A binder for this site on the hemerythrin-like domain-containing protein from Sphingomonadaceae had to fit a helical surface where alanines and leucines lie among glutamates, glutamines and an arginine. Covering nonpolar surface is generally favorable, but taking water away from the neighboring charges has a cost.

Target sequence: MIPEFCAEHRALEAQAASLLAIVSAPVPDAAAVAALRWQLAQSLLDHCQREDWLIYDRLLSSGDAIATNIAWRYRQDHGLIGPAFANYIAAWPVGRINRDWVRFRTETEALLAGLAQRIEREEQVLYTHVERILARHRSVA

Starting nanobody (VHH): QLQLVESGGGLVQAGGSMRLSCAASRRIATFSMGWHRQAPGKQRELVAKIGFSSTSYADSVKGRFTISRDNTKNTVYLQMNSLKVEDTAVYYCAARDYFTHDDYWGQGTQVTVSS

All structures here were computed, and every verdict on binding came from a prediction about the interface rather than a measurement. Numbering is sequential along each chain, not an antibody scheme. Mutations are always in the binder, and "the parent" means the best design at that point.

The first variant, p.Gly51Glu/p.Phe52Pro, altered CDR2. Gly51 had only grazed target Glu120, while Phe52 had rested against target Ala116 and Gln117 and hydrogen-bonded through its backbone to Glu120. The variant was predicted to be a far weaker binder than the parent. It had no reliable pose, and the two mutations' effects could not be separated.

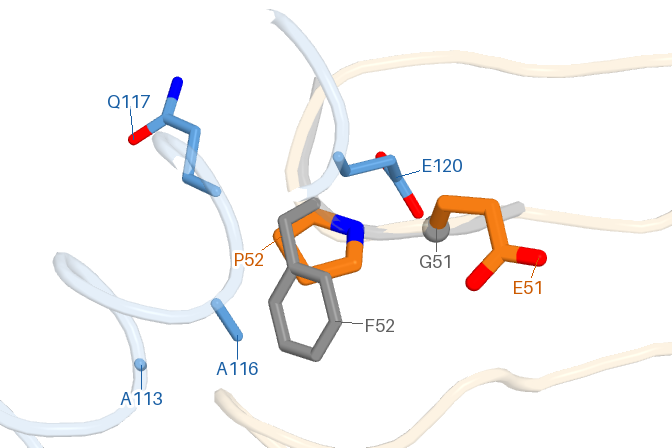
Mutations p.Gly51Glu/p.Phe52Pro are overlaid on the parent's pose, with old side chains gray, new ones orange, and target Ala113, Ala116, Gln117 and Glu120 blue. Only one of the repeated predictions is pictured each time, with dashes for its possible hydrogen bonds; the discussion ignores those that don't recur across predictions.

With p.Gly51Arg, the glycine beside target Glu120 became a long cation, giving a much weaker predicted hit. No dependable pose emerged. Opposite charges might have attracted, but there may have been no room for the side chain.

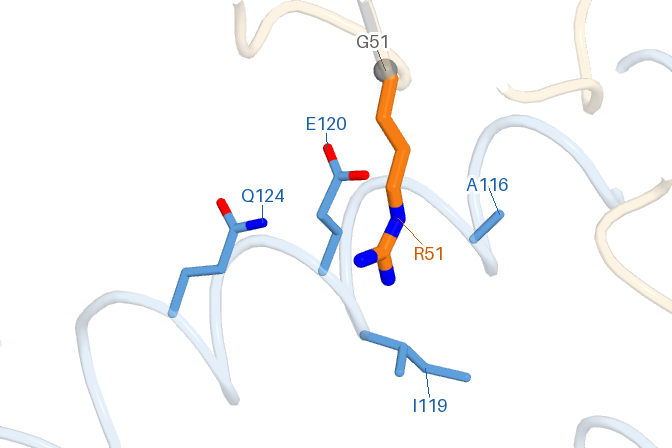
Mutation p.Gly51Arg is overlaid on the parent's pose near target Ile119, Glu120 and Gln124.

Made alone, p.Gly51Glu put an acid at the same spot, and predicted binding was severely compromised. The binder again could not be placed with confidence. Since both charges fared badly, crowding or a need for glycine's backbone flexibility seemed likelier than repulsion alone.

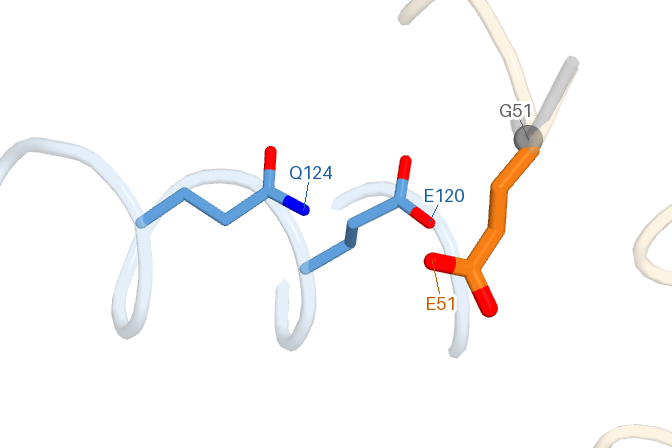
Mutation p.Gly51Glu is overlaid on the parent's pose beside target Glu120 and Gln124.

In CDR3, p.Tyr98Val replaced a ring that touched target Glu13 and Ala116 and hydrogen-bonded to Glu13. As modeled, it greatly impaired binding. No trustworthy contacts were available, but valine was plausibly too short to span those residues.

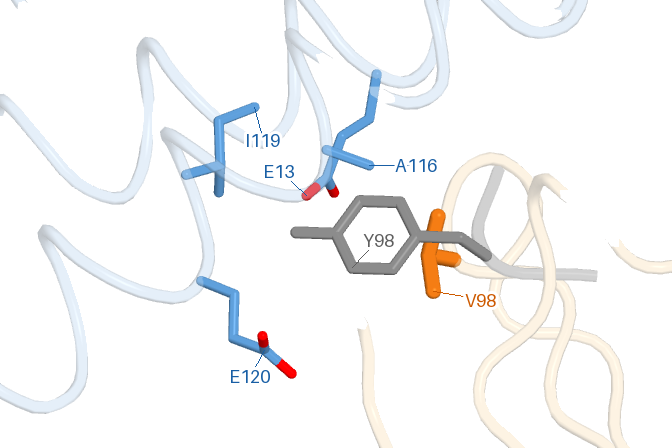
Mutation p.Tyr98Val is shown with target Glu13, Ala116, Ile119 and Glu120.

When p.Phe52Val removed the ring lying on target Ala116 and Gln117, the nanobody was expected to bind far worse. Its pose was uncertain. A small, branched side chain probably could not cover the same stretch of helix.

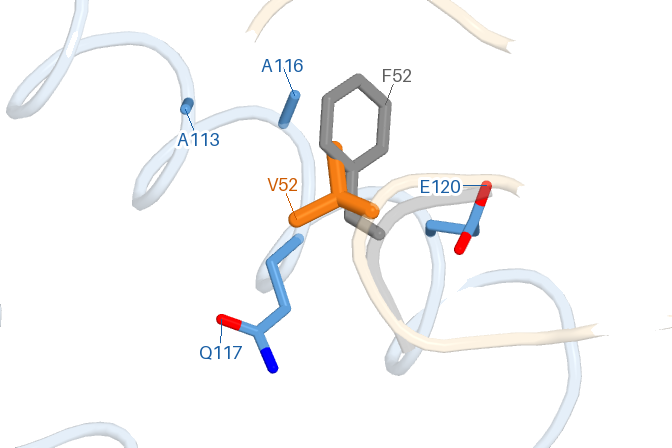
Mutation p.Phe52Val is overlaid on the parent's pose near target Ala116 and Gln117.

The p.Phe52Lys variant exchanged that same ring for a flexible, charged chain and was computed to be much the weaker binder. It also lacked a credible pose. Together with valine, this suggested that neither length nor hydrophobicity alone could replace the aromatic face.

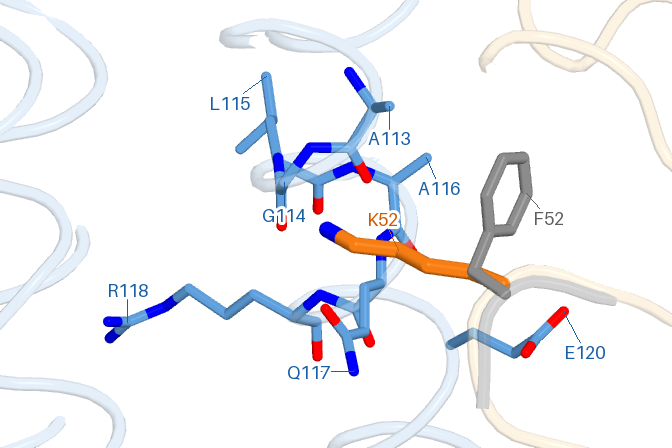
Mutation p.Phe52Lys is overlaid on the parent's pose along target Ala113, Ala116, Gln117 and Glu120.

In CDR1, p.Arg27Leu replaced an arginine that leaned on target Thr106 and formed a salt bridge with Glu109. The predicted result was a far weaker hit. No firm pose was found, though loss of the charge pair was a reasonable explanation.

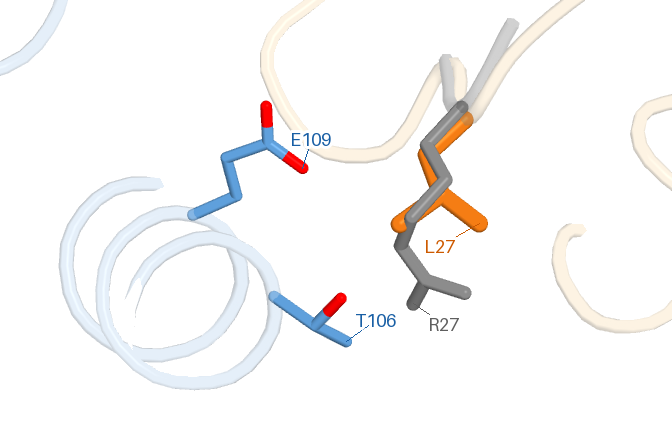
Mutation p.Arg27Leu is shown with target Thr106 and Glu109.

Mutation p.Tyr98Phe deleted the hydroxyl from the tyrosine that hydrogen-bonded to target Glu13. Predicted binding improved, and this variant became the parent. Phe98 still touched target Glu13 and Ala116 and added Ile119, while binder His101 gained a hydrogen bond to Glu13. The plain ring apparently suited this partly nonpolar spot, with the histidine satisfying the acid.

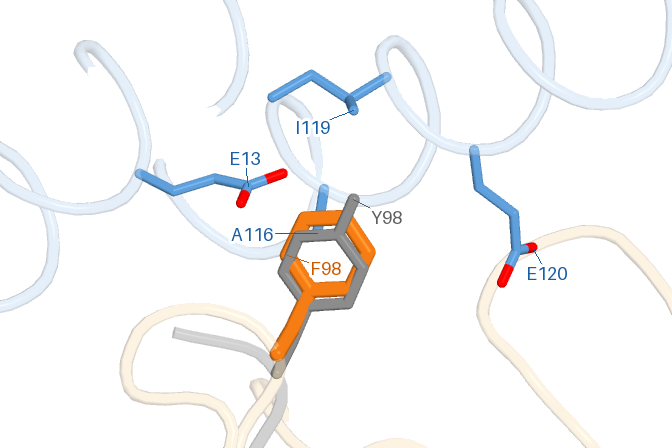
Mutation p.Tyr98Phe is shown with target Glu13, Ala116 and Ile119.

Next came p.Arg27His/p.Ser53Tyr. Arg27 had paired with target Glu109, and Ser53 had touched target Gln117 and Arg121 and bonded to Glu120 through both backbone and side chain. In the model the pair enhanced binding, and both were carried forward. His27 touched and hydrogen-bonded to target Glu109. Tyr53 kept the backbone bond and lay across target Glu120, Arg121 and Val125. This comparison alone could not assign the credit.

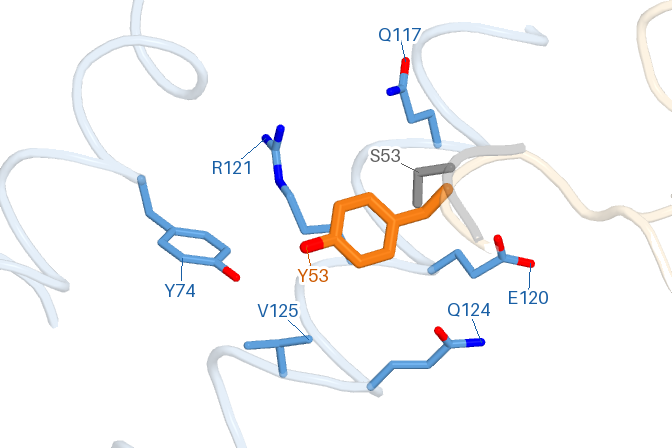
Mutation p.Ser53Tyr is shown with target Glu120, Arg121, Gln124 and Val125.

With p.Tyr53Ser taking that ring off target Glu120, Arg121 and Val125, the nanobody was predicted to bind far worse. Ser53 bonded to Glu120 and touched Arg121 but missed Val125. Binder Ser54 lost its hydrogen bond to target Gln124, although binder Thr30 gained contact with target Ala113. Because His27 stayed, this pointed to tyrosine as the source of the preceding gain, probably through broader packing.

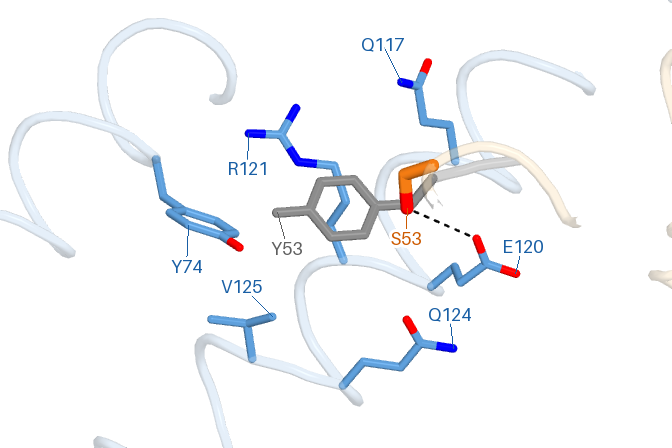
Mutation p.Tyr53Ser is shown with target Glu120, Arg121, Gln124 and Val125.

The p.His27Arg variant replaced the histidine hydrogen-bonded to target Glu109. It was the stronger predicted binder and became the parent, retaining Tyr53 and Phe98. Arg27 recovered its salt bridge to target Glu109 and its contact with Thr106. Arginine's reach and dependable charge likely served better than a mostly neutral imidazole.

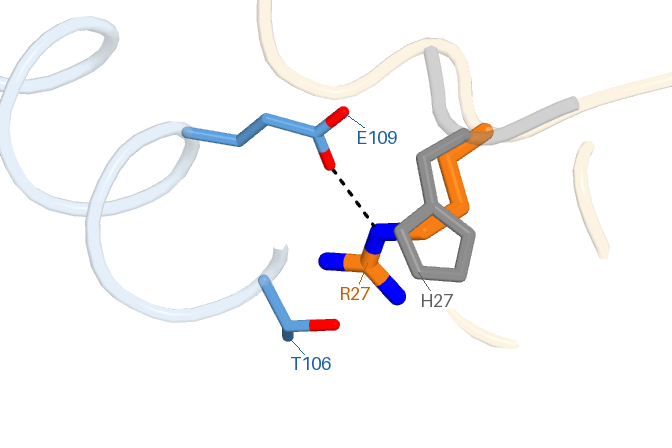
Mutation p.His27Arg is shown with target Thr106 and Glu109.

Mutations p.Gly51Tyr/p.Phe52Asn changed the glycine skirting target Glu120 and the ring that now covered target Ala113, Ala116, Gln117 and Glu120. The computed result was a much weaker hit, without a reliable pose. Crowding at binder position 51, lost packing at 52, or both could have been responsible.

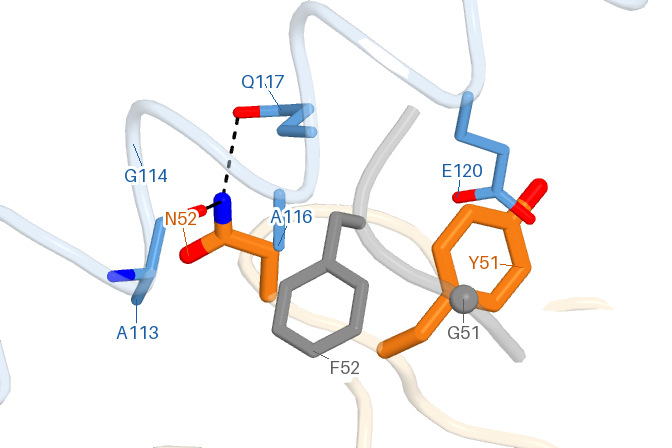
Mutations p.Gly51Tyr/p.Phe52Asn are shown with target Ala113, Ala116, Gln117 and Glu120.

Mutation p.Tyr53Glu put an acid in place of the ring spanning target Glu120, Arg121 and Val125. Modeled binding was compromised. Glu53 kept the Glu120 contacts, formed a salt bridge with target Arg121 and hydrogen-bonded to Gln117, but lost Val125. These polar bonds, competing with water, apparently did not repay the lost aromatic packing.

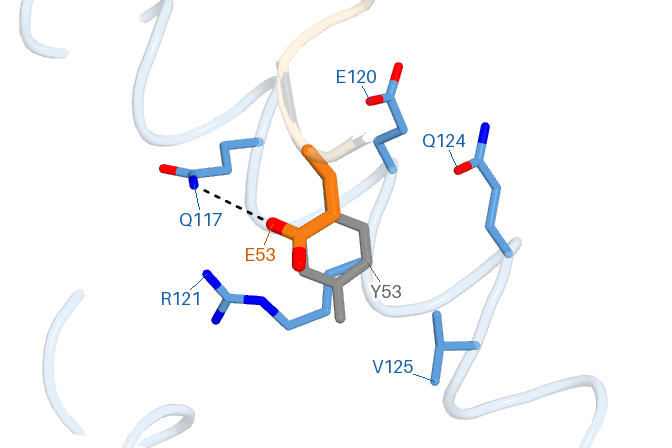
Mutation p.Tyr53Glu is shown with target Gln117, Glu120, Arg121 and Val125.

Mutation p.Phe98Val shortened the side chain nestled against target Glu13, Ala116 and Ile119, and appeared in the model to impair binding severely. No convincing pose remained. Being nonpolar seemed insufficient without the ring's size and shape.

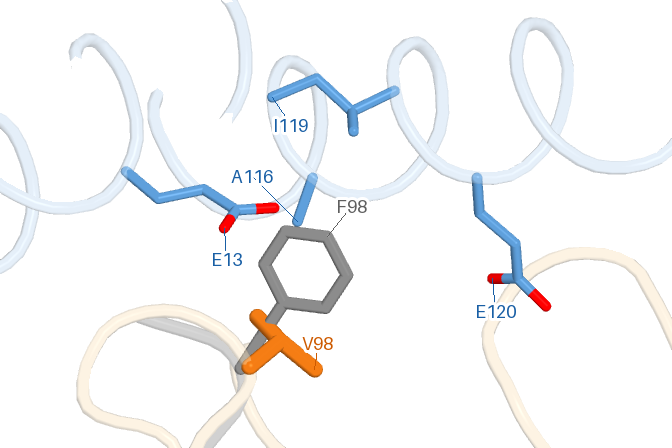
Mutation p.Phe98Val is shown with target Glu13, Ala116 and Ile119.

When p.Phe98His offered those same target residues a smaller, polar ring, the nanobody was expected to bind far worse. His98 touched target Glu13 and Ala116 and hydrogen-bonded to Glu13, but missed Ile119, and binder His101 lost its own bond to Glu13. The variant seemingly traded one hydrogen bond for another while giving up hydrophobic contact.

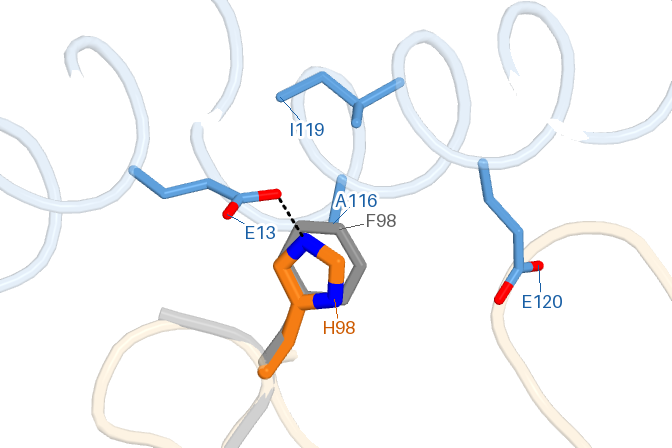
Mutation p.Phe98His is shown with target Glu13, Ala116 and Ile119.

The p.Arg27Asn/p.Phe98His variant altered both the arginine paired with target Glu109 and the ring reaching target Ile119. It was predicted to be far weaker than the parent. Asn27 touched Glu109 without a salt bridge and lost target Thr106. His98 again missed Ile119 and bonded to target Glu13 in place of binder His101. That mutation had been costly alone, so asparagine's share was unclear.

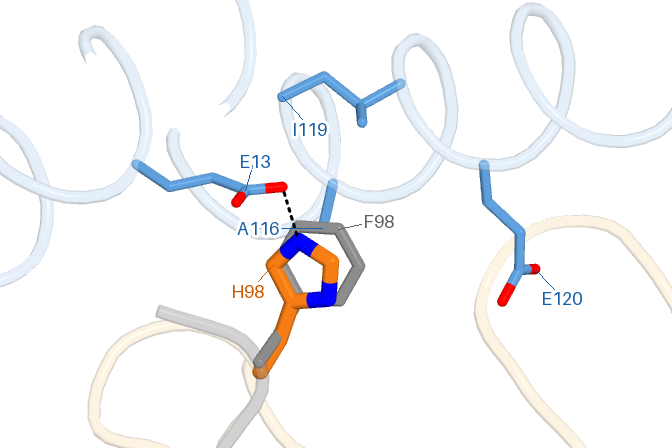
The p.Phe98His mutation of this pair is shown with target Glu13, Ala116 and Ile119.

Mutations p.Phe98Val/p.Phe99Arg replaced adjacent CDR3 rings. Phe98 had met target Glu13, Ala116 and Ile119, and Phe99 had sat among target Glu13, Ala16, Ala17, Leu20, Leu112 and Ala116. The prediction was a far weaker hit, with no dependable pose. Arginine probably suited that greasy patch poorly, but valine alone had already caused a large drop.

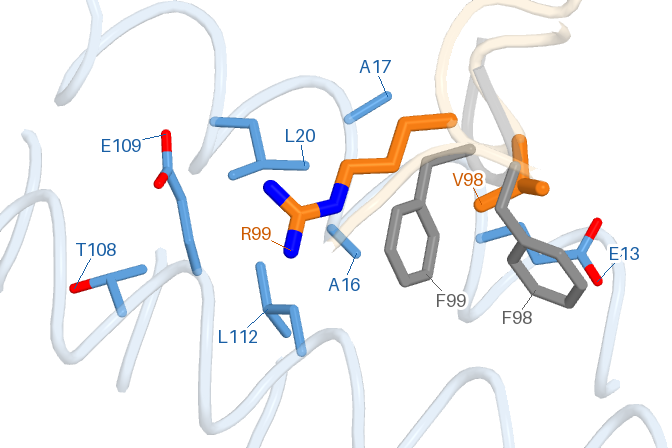
Mutations p.Phe98Val/p.Phe99Arg are overlaid on the parent's pose near target Glu13, Ala16, Leu20 and Leu112.

Mutation p.Phe98Tyr added a hydroxyl to the ring against target Glu13, Ala116 and Ile119, and predicted binding suffered. Tyr98 hydrogen-bonded to Glu13 and touched target Glu120 instead of Ile119. Binder His101 lost its Glu13 bond, and binder Tyr53 its packing against Glu120. The hydroxyl likely shifted the ring and unsettled its neighbors.

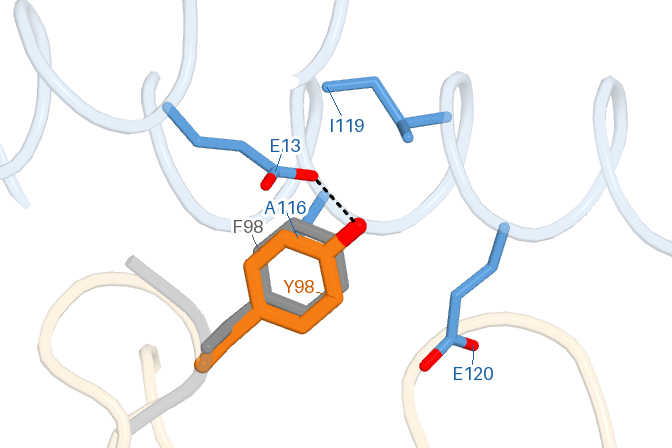
Mutation p.Phe98Tyr is shown with target Glu13, Ala116, Ile119 and Glu120.

The best design overall was the starting nanobody with p.Ser53Tyr/p.Tyr98Phe. Its interface was modeled with confidence, and it was predicted to bind far better than the start.

Final sequence: QLQLVESGGGLVQAGGSMRLSCAASRRIATFSMGWHRQAPGKQRELVAKIGFYSTSYADSVKGRFTISRDNTKNTVYLQMNSLKVEDTAVYYCAARDFFTHDDYWGQGTQVTVSS

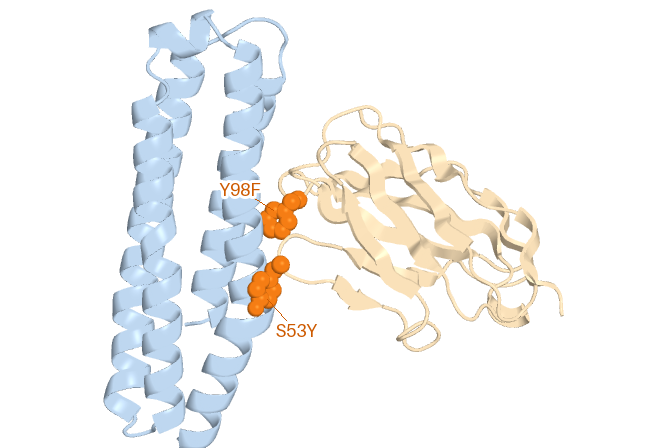
The final complex is shown with the target pale blue, the binder pale orange, and the p.Ser53Tyr/p.Tyr98Phe side chains as orange spheres.

For this target, the predictions favored aromatic rings laid over the helices, supported by polar bonds. In the binder, that meant Phe52 over target Ala113, Ala116 and Gln117, Tyr53 reaching target Val125, and Phe98 reaching target Ile119. Binder Phe99 covered the alanine and leucine patch, though it was never changed alone. The favored polar arrangement paired binder Arg27 with target Glu109, the CDR2 backbone with target Glu120, binder Ser54 with target Gln124, and binder His101 with target Glu13.

The predictions also favored keeping binder Gly51. They argued against bulky or charged residues there, nonaromatic replacements at 52 or 53, loss of the positive charge at 27, and anything smaller or more polar than phenylalanine at 98, even when it offered a new hydrogen bond.